# Side-chain replacements in an antibody against a Moritella metal-binding protein

The target was a metal-binding protein from Moritella, or possibly one domain of it, and the binder was an antibody Fv made of heavy-chain and light-chain variable domains.

Target sequence: MTESIHGREIVALLAAQSQGMKEAELLNLIGKQFPQDLFHTCKIKGMDKAQILANMMTKGRIVEKNSVLVAETSCGCKNK

Starting antibody: VH: EVQLVESGGGLIQPGGSLRLSCAASGLTFGVYLMSWVRQAPGKGLEWVSVIITDRQIYYADSVKGRFTISRDNSKNTLYLQMNSLRAEDTAVYYCARYHGGLDSWGQGTLVTVSS VL: DIQMTQSPSSLSASVGDRVTITCQASQDNIEILNWYQQKPGKAPKLLIYDTSNLQTGVPSRFSGSGSGTDFTFTISSLQPEDIATYYCQQSNGNVSTFGQGTRLEIK

Folding the sequences together gives this model.
Amino acid sequence: MTESIHGREIVALLAAQSQGMKEAELLNLIGKQFPQDLFHTCKIKGMDKAQILANMMTKGRIVEKNSVLVAETSCGCKNK
Amino acid sequence: EVQLVESGGGLIQPGGSLRLSCAASGLTFGVYLMSWVRQAPGKGLEWVSVIITDRQIYYADSVKGRFTISRDNSKNTLYLQMNSLRAEDTAVYYCARYHGGLDSWGQGTLVTVSS
Amino acid sequence: DIQMTQSPSSLSASVGDRVTITCQASQDNIEILNWYQQKPGKAPKLLIYDTSNLQTGVPSRFSGSGSGTDFTFTISSLQPEDIATYYCQQSNGNVSTFGQGTRLEIK
């Protein structure tokens, strides 16, 4: 049975890294951790790893800082 | 103060090409998602493209395969390369940054595609 | 392809009136729903992000609500400076769509 992985698992995976990761490295890590390459959110199903990463970045859960991606542990820039 | 300034618009014939630029001040492109939005005269807003990272780029179906978004973070400049232009591409083109929404906009540059 | 349909396409109201504009999605796959104001000759301005959050500097008479496919934008007491066209915008994390707009005039 193919298990679909919620996008929060991608955020958690990145947050567990001691430092940020370049996009290519993160996509490789996601592929190794979740080889089924099937992801969802509450609203959208059937995403691959690139699509779920884009979704988490648009939501501000993953951000680019100094050319690496990091998990955002606090509210986005607007609500500091 | 965040400022975005578009340039490169003008009159072009159908089938032609044009490159738009958006210069930013008061922000660092590598931190924010950047978008192009267009508005045909007298019409509504139409989302065109977003660049999230250099590898995460998305387009509206109406421009896919003809337009290319890119950015140069060292120059704080966003680009839109428009090829195979059609009359229906005539619009004011805005660049905008996405931060919870499109919260900073340029004043737009007009592209007119006509014979 | 998500289509966003705004209602009404245009309306007239008096200063002090409560104004309501709705936005309906063709599918229930919206991650983010935003509202913008555009005055003639100007670039759009973000008013409401993520359904109900008021953008910094936006007067509290503006508000948003909704879920699923149905979203509402409200001006609690219309002011003369609120003459504009209003747009909703959805994002599903990578692609985005605007509604067709609602032109608001003062009687």

Residues are numbered sequentially along each chain, without an antibody numbering scheme. All structures and outcomes here were computed rather than measured, so real binding may differ.

The site centred on a helical surface of the target bearing Ala54, Asn55, Met57, Thr58 and Lys59. In the starting model, the heavy chain covered Ala54, Met57 and Thr58 and reached the acidic Glu23 and Glu64. The light chain met Asn55, Thr58 and Lys59, along with a target loop carrying Thr41, Lys43 and Ile44. Each design was made from the running best and compared with it.

Design 1. Heavy-chain Val31Ser, in CDR-H1, ranked better than the starting antibody and became the running best. Both side chains only grazed target Glu64, though a small polar residue may suit that acidic neighbour better. The contact changes lay in the light chain: Glu31 gained hydrogen bonds to target Lys43 and Asn55, and Asn29 took over from Asn92 against target Ile44. Light-chain Asp28 lost its salt bridge to target Lys43, and Ile32 eased away from target Thr58.

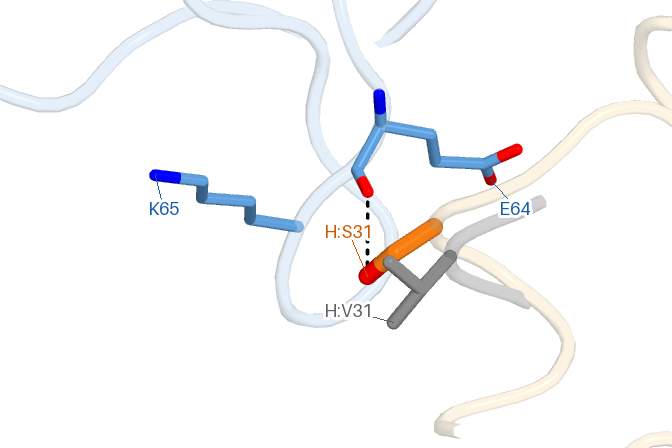
Heavy-chain Val31Ser near target Glu64 and Lys65, with the old side chain in gray, the new one in orange and target residues in blue. The close-ups each come from a single predicted structure, whose polar contacts are dashed; the text counts only contacts that most of the models share.

Design 2. Heavy-chain Gly30Lys/light-chain Ile32Gln ranked far worse. The CDR-H1 glycine had lain at the edge of target Glu64, and the CDR-L1 isoleucine had brushed target Thr58 and Lys59. The new antibody could not be placed reliably on the target, and neither replacement could be blamed alone.

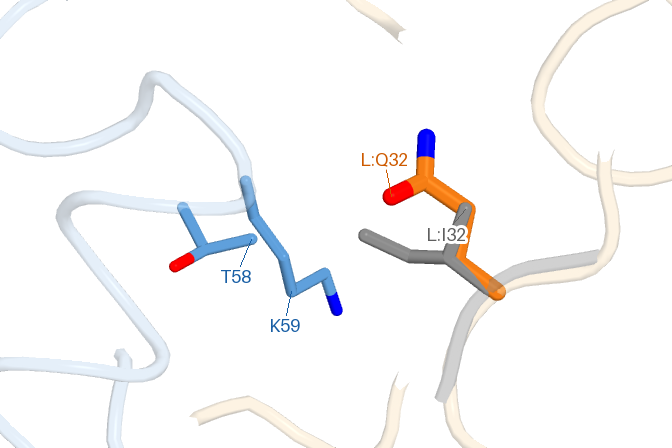
Light-chain Ile32Gln, overlaid on the earlier pose beside target Thr58 and Lys59.

Design 3. Light-chain Glu31Trp, in CDR-L1, was predicted to be very harmful. The glutamate had formed a salt bridge with target Lys59, hydrogen bonds to Thr41 and Asn55, and a backbone hydrogen bond with Lys43. No dependable pose emerged with tryptophan, whose large uncharged ring probably could not stand in for a carboxylate in this polar network.

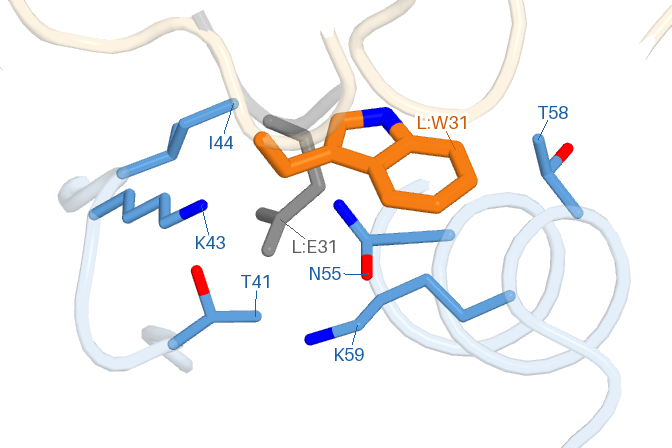
Light-chain Glu31Trp, overlaid on the earlier pose among target Thr41, Lys43, Asn55 and Lys59.

Design 4. With heavy-chain Ser31Arg, the antibody ranked worse. Serine had sat just within reach of target Glu64, so an arginine might have been expected to form a salt bridge. It made no stable target contact at all, a reminder that nearby opposite charges need not pair.

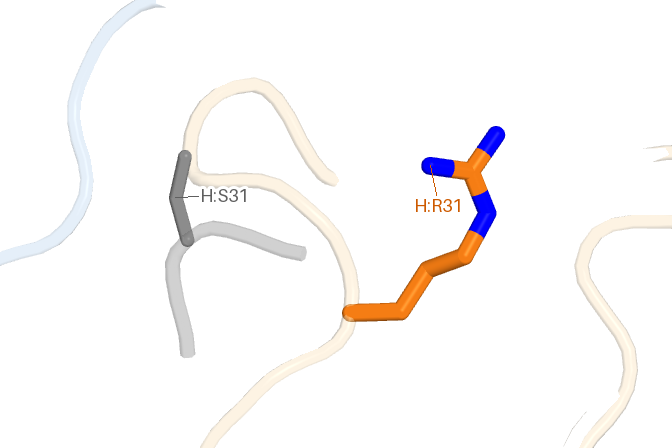
Heavy-chain Ser31Arg, with the old antibody overlaid on the new pose and no target residue close enough to draw.

Design 5. Heavy-chain Tyr58Asn/light-chain Glu31Arg ranked far below the running best. The CDR-H2 tyrosine had rested on target Ala54, whereas asparagine found no steady partner. The antibody adopted a different pose, with the arginine pairing with target Glu23 and lying against Leu27 and Ala50. Reversing the charge beside target Lys59 may have disfavored the old pose, although the two effects were not separated.

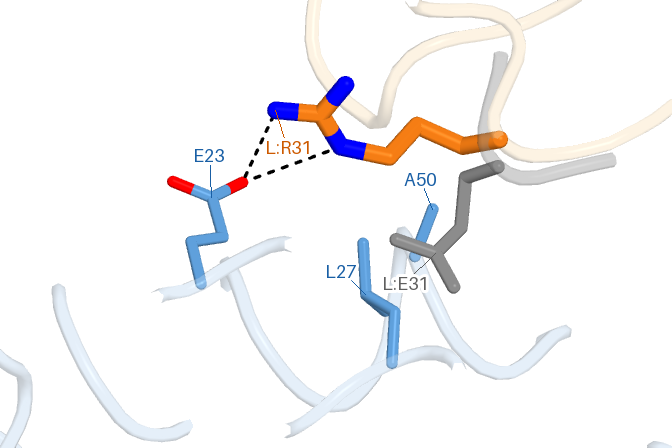
Light-chain Glu31Arg near target Glu23, Leu27 and Ala50, with the old antibody overlaid on the new pose.

Design 6. Heavy-chain Gly30Tyr/light-chain Gly93Asn was predicted to be strongly harmful. The tyrosine made no lasting target contact, and the CDR-L3 asparagine touched target Ile44 in place of glycine's backbone hydrogen bond to Thr58. The pose shifted. Despite some new packing, heavy-chain Leu33, Tyr58 and Arg71 lost their respective contacts with target Thr58, Ala54 and Glu64.

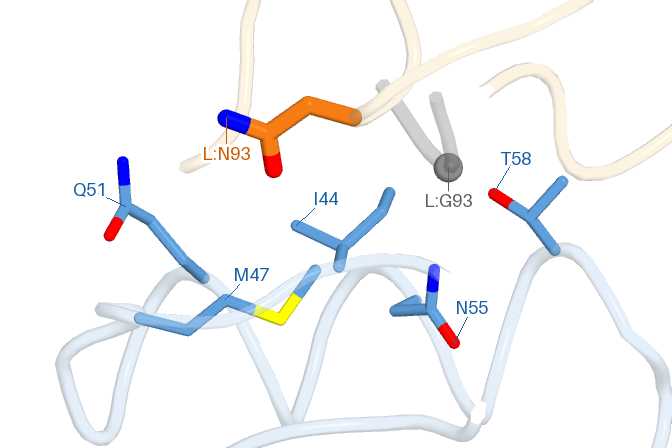
Light-chain Gly93Asn with target Ile44, Asn55 and Thr58.

Design 7. Heavy-chain Ile52Leu, in CDR-H2, ranked worse. Both isomers lay against target Ala54 and Met57. Elsewhere, light-chain Ile32 settled onto target Thr58 and Lys59, while light-chain Asn92 lost its backbone hydrogen bond to target Asn55. Side-chain branching may therefore have mattered here as well as hydrophobicity.

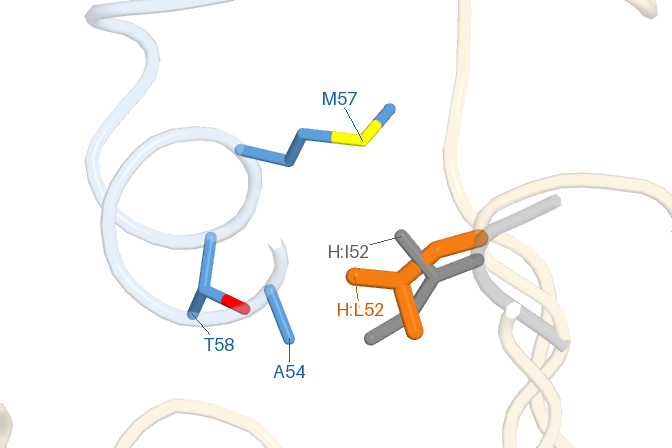
Heavy-chain Ile52Leu beside target Ala54, Met57 and Thr58.

Design 8. Light-chain Glu31Asp ranked far worse. Aspartate kept the salt bridge to target Lys59 and the bonds to Lys43 and Asn55, and it touched Ile44, but it no longer reached Thr41. Light-chain Asn92 also lost its bond to target Asn55. Negative charge alone was apparently insufficient without glutamate's extra methylene.

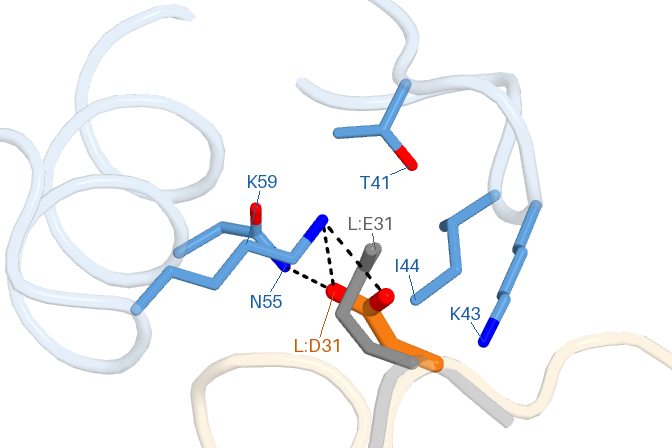
Light-chain Glu31Asp among target Thr41, Lys43, Ile44, Asn55 and Lys59.

Design 9. Light-chain Asn29Phe, in CDR-L1, was predicted to be harmful. Asparagine had nestled against target Ile44, but the more hydrophobic ring only skimmed Ile44 and Lys43. Light-chain Asp28 regained its salt bridge to target Lys43, while light-chain Glu31 lost its backbone bond there, suggesting that the added bulk unsettled the loop.

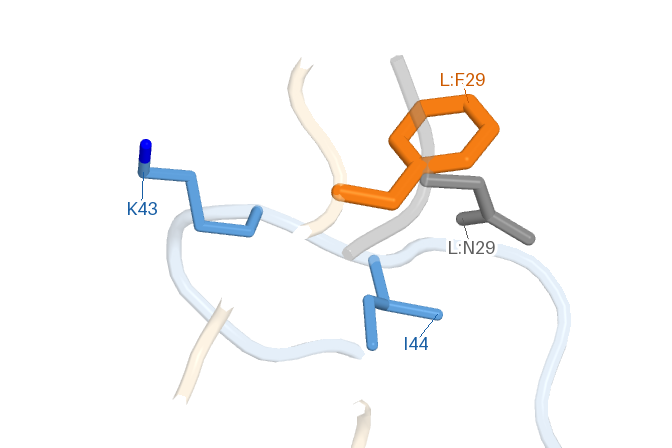
Light-chain Asn29Phe beside target Lys43 and Ile44.

Design 10. The antibody with heavy-chain Leu33Phe, in CDR-H1, ranked far worse. Leucine had leaned on target Thr58, and phenylalanine left the pose uncertain. The rigid ring may have been too large for the space.

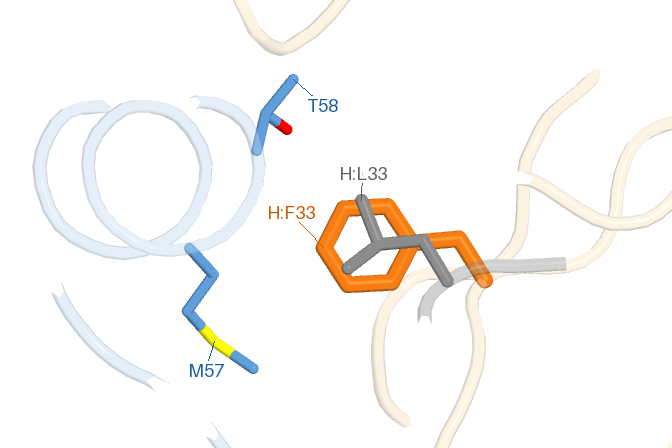
Heavy-chain Leu33Phe near target Met57 and Thr58.

Design 11. Heavy-chain Thr53Ser, in CDR-H2, was predicted to be harmless, ranking about the same, and was not kept. Serine preserved the hydrogen bond to target Glu23 but gave up threonine's packing against Glu23 and Met57, while heavy-chain Arg55 picked up target Ala24. The hydroxyl seemed to matter more than the methyl group.

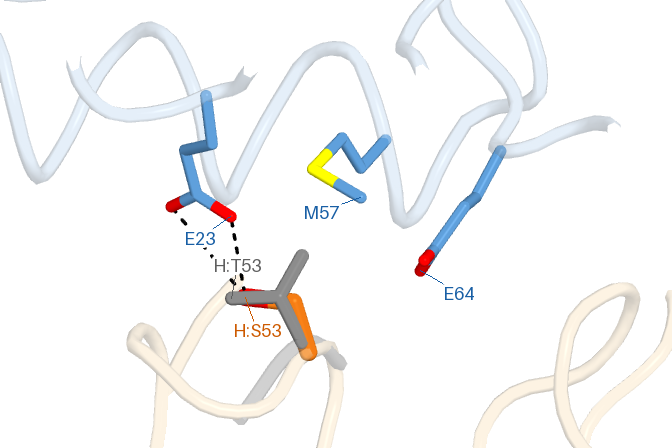
Heavy-chain Thr53Ser with target Glu23, Met57 and Glu64.

Design 12. Light-chain Asp50Asn, in CDR-L2, ranked far worse. Aspartate had made only marginal contact with target Lys43, yet its neutral counterpart yielded no reliable pose. Lost attraction to the lysine is a plausible cause, since charges interact beyond touching distance.

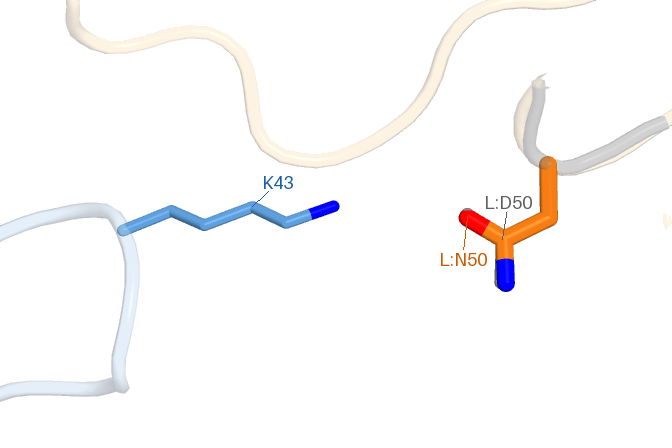
Light-chain Asp50Asn, overlaid on the earlier pose near target Lys43.

Design 13. Light-chain Gly93Asn on its own was predicted to be harmful. The backbone bond to target Thr58 again disappeared and the pose moved, this time bringing the asparagine against target Met47. Glycine probably allowed a close backbone approach that a side chain prevented. The penalty was smaller than in design 6, suggesting that heavy-chain Gly30Tyr had added to the damage there.

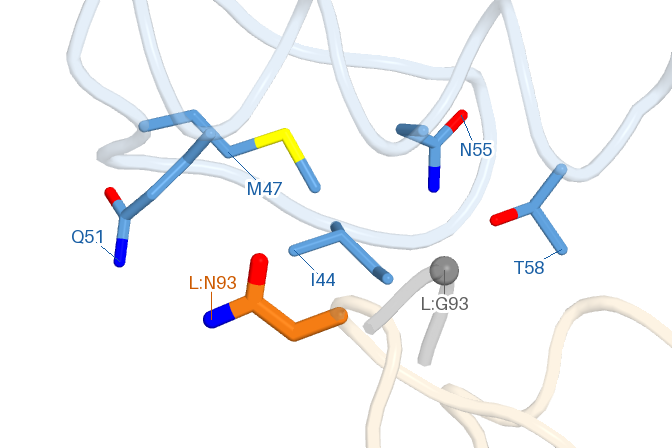
Light-chain Gly93Asn with target Met47, Gln51 and Thr58.

Design 14. Light-chain Ile32Val ranked far worse. Isoleucine's faint contacts with target Thr58 and Lys59 vanished, and light-chain Asn29 came away from target Ile44. The longer side chain may have supported CDR-L1, but these small changes did not fully explain so large a drop.

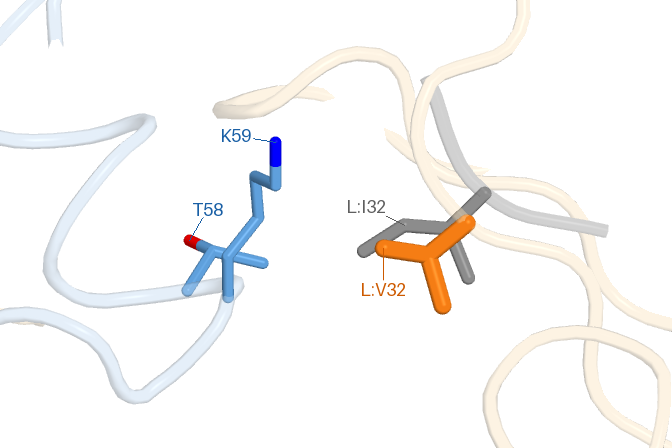
Light-chain Ile32Val beside target Thr58 and Lys59.

Design 15. Heavy-chain Gln56Arg/light-chain Glu31Leu was predicted to be very harmful. The CDR-H2 glutamine had hydrogen-bonded to target Glu23, and the glutamate had held its polar network around target Lys59. No trustworthy pose remained. Losing the carboxylate would fit the earlier results, but the arginine's share was unknown.

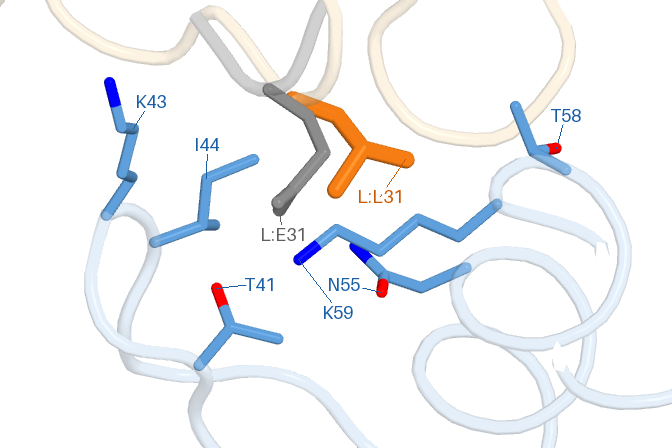
Light-chain Glu31Leu among target Thr41, Lys43, Asn55 and Lys59.

Design 16. Heavy-chain Tyr98Leu, in CDR-H3, was predicted to be helpful and joined heavy-chain Val31Ser in the running best. Tyrosine had pressed against target Thr58, which leucine scarcely reached, and heavy-chain Leu33 also lost its contact there. The contacts did not explain the gain, although relief of crowding is one possibility.

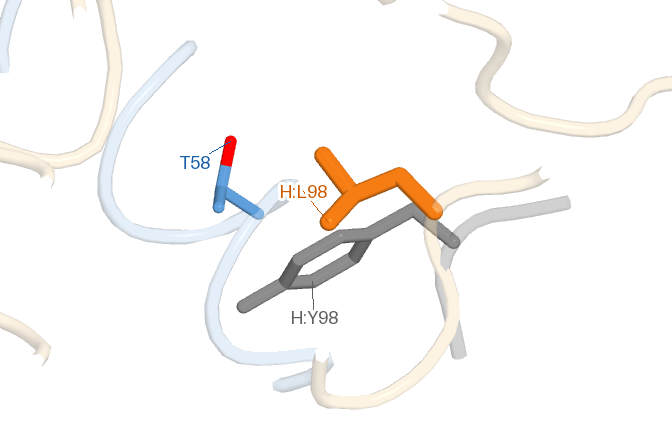
Heavy-chain Tyr98Leu near target Thr58.

Design 17. Heavy-chain Gln56Leu/light-chain Asn94Ser ranked better, and both replacements were kept. Glutamine had bonded to target Glu23 and touched Ala50, whereas leucine spread across Ala50, Leu53 and Ala54. In CDR-L3, asparagine had lain against target Gln51 and bonded to its backbone, while serine merely brushed Ala54. Covering a nonpolar helical patch may have outweighed the lost hydrogen bonds, but neither replacement was tested alone.

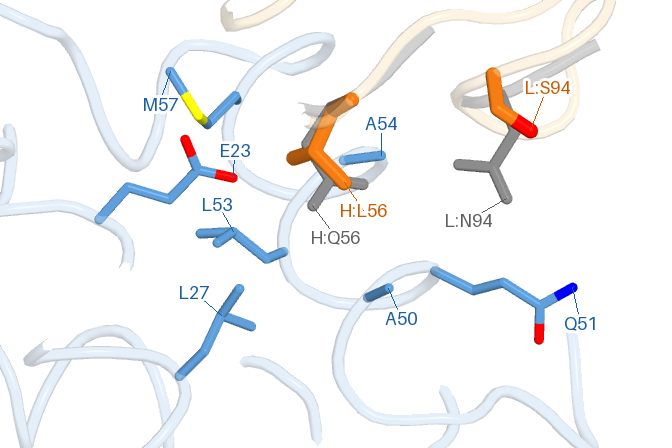
Heavy-chain Gln56Leu/light-chain Asn94Ser with target Glu23, Ala50, Gln51, Leu53 and Ala54.

Design 17 was the best overall, carrying heavy-chain Val31Ser/Gln56Leu/Tyr98Leu and light-chain Asn94Ser. It ranked far better than the start, and its interface was predicted with confidence.

Final antibody: VH: EVQLVESGGGLIQPGGSLRLSCAASGLTFGSYLMSWVRQAPGKGLEWVSVIITDRLIYYADSVKGRFTISRDNSKNTLYLQMNSLRAEDTAVYYCARLHGGLDSWGQGTLVTVSS VL: DIQMTQSPSSLSASVGDRVTITCQASQDNIEILNWYQQKPGKAPKLLIYDTSNLQTGVPSRFSGSGSGTDFTFTISSLQPEDIATYYCQQSNGSVSTFGQGTRLEIK

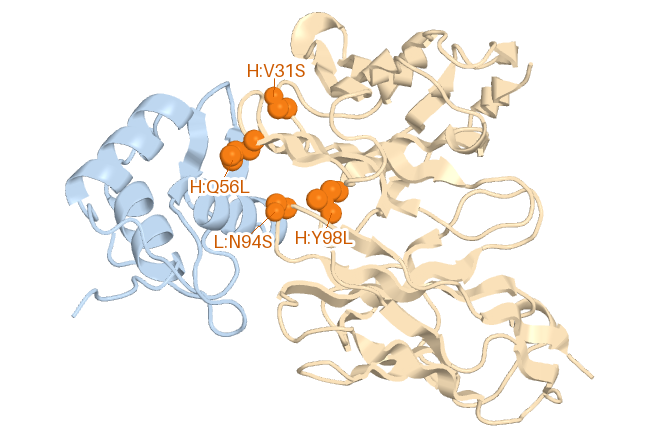
The final complex, with the target in pale blue, the antibody in pale orange and side chains that differ from the start as orange spheres.

In the light chain, the predictions favored acidic residues facing the target's lysines. Glu31 had the charge and length to link target Lys59, Thr41, Lys43 and Asn55, and Asp50 paired with target Lys43 in the final model. Around them, the preferred residues were Asn29 against target Ile44, Ile32 against target Lys59, and Gly93 for its backbone bond to target Thr58, next to the bond from Asn92 to target Asn55.

In the heavy chain, they favored hydrophobic cover for target Ala50, Leu53, Ala54 and Met57, supplied by Ile52, Tyr58 and Leu56, the last tested only alongside light-chain Ser94. A hydroxyl at heavy-chain position 53 served target Glu23, and framework Arg71 paired with target Glu64. Smaller side chains fared better at heavy-chain positions 31 and 98, where serine and leucine were preferred.

The predictions argued against neutralizing either light-chain acid at 31 or 50, and against adding bulk at heavy-chain 31 and 33 or light-chain 29 and 93. They also disfavored even close chemical substitutes at heavy-chain 52 and light-chain 31 and 32.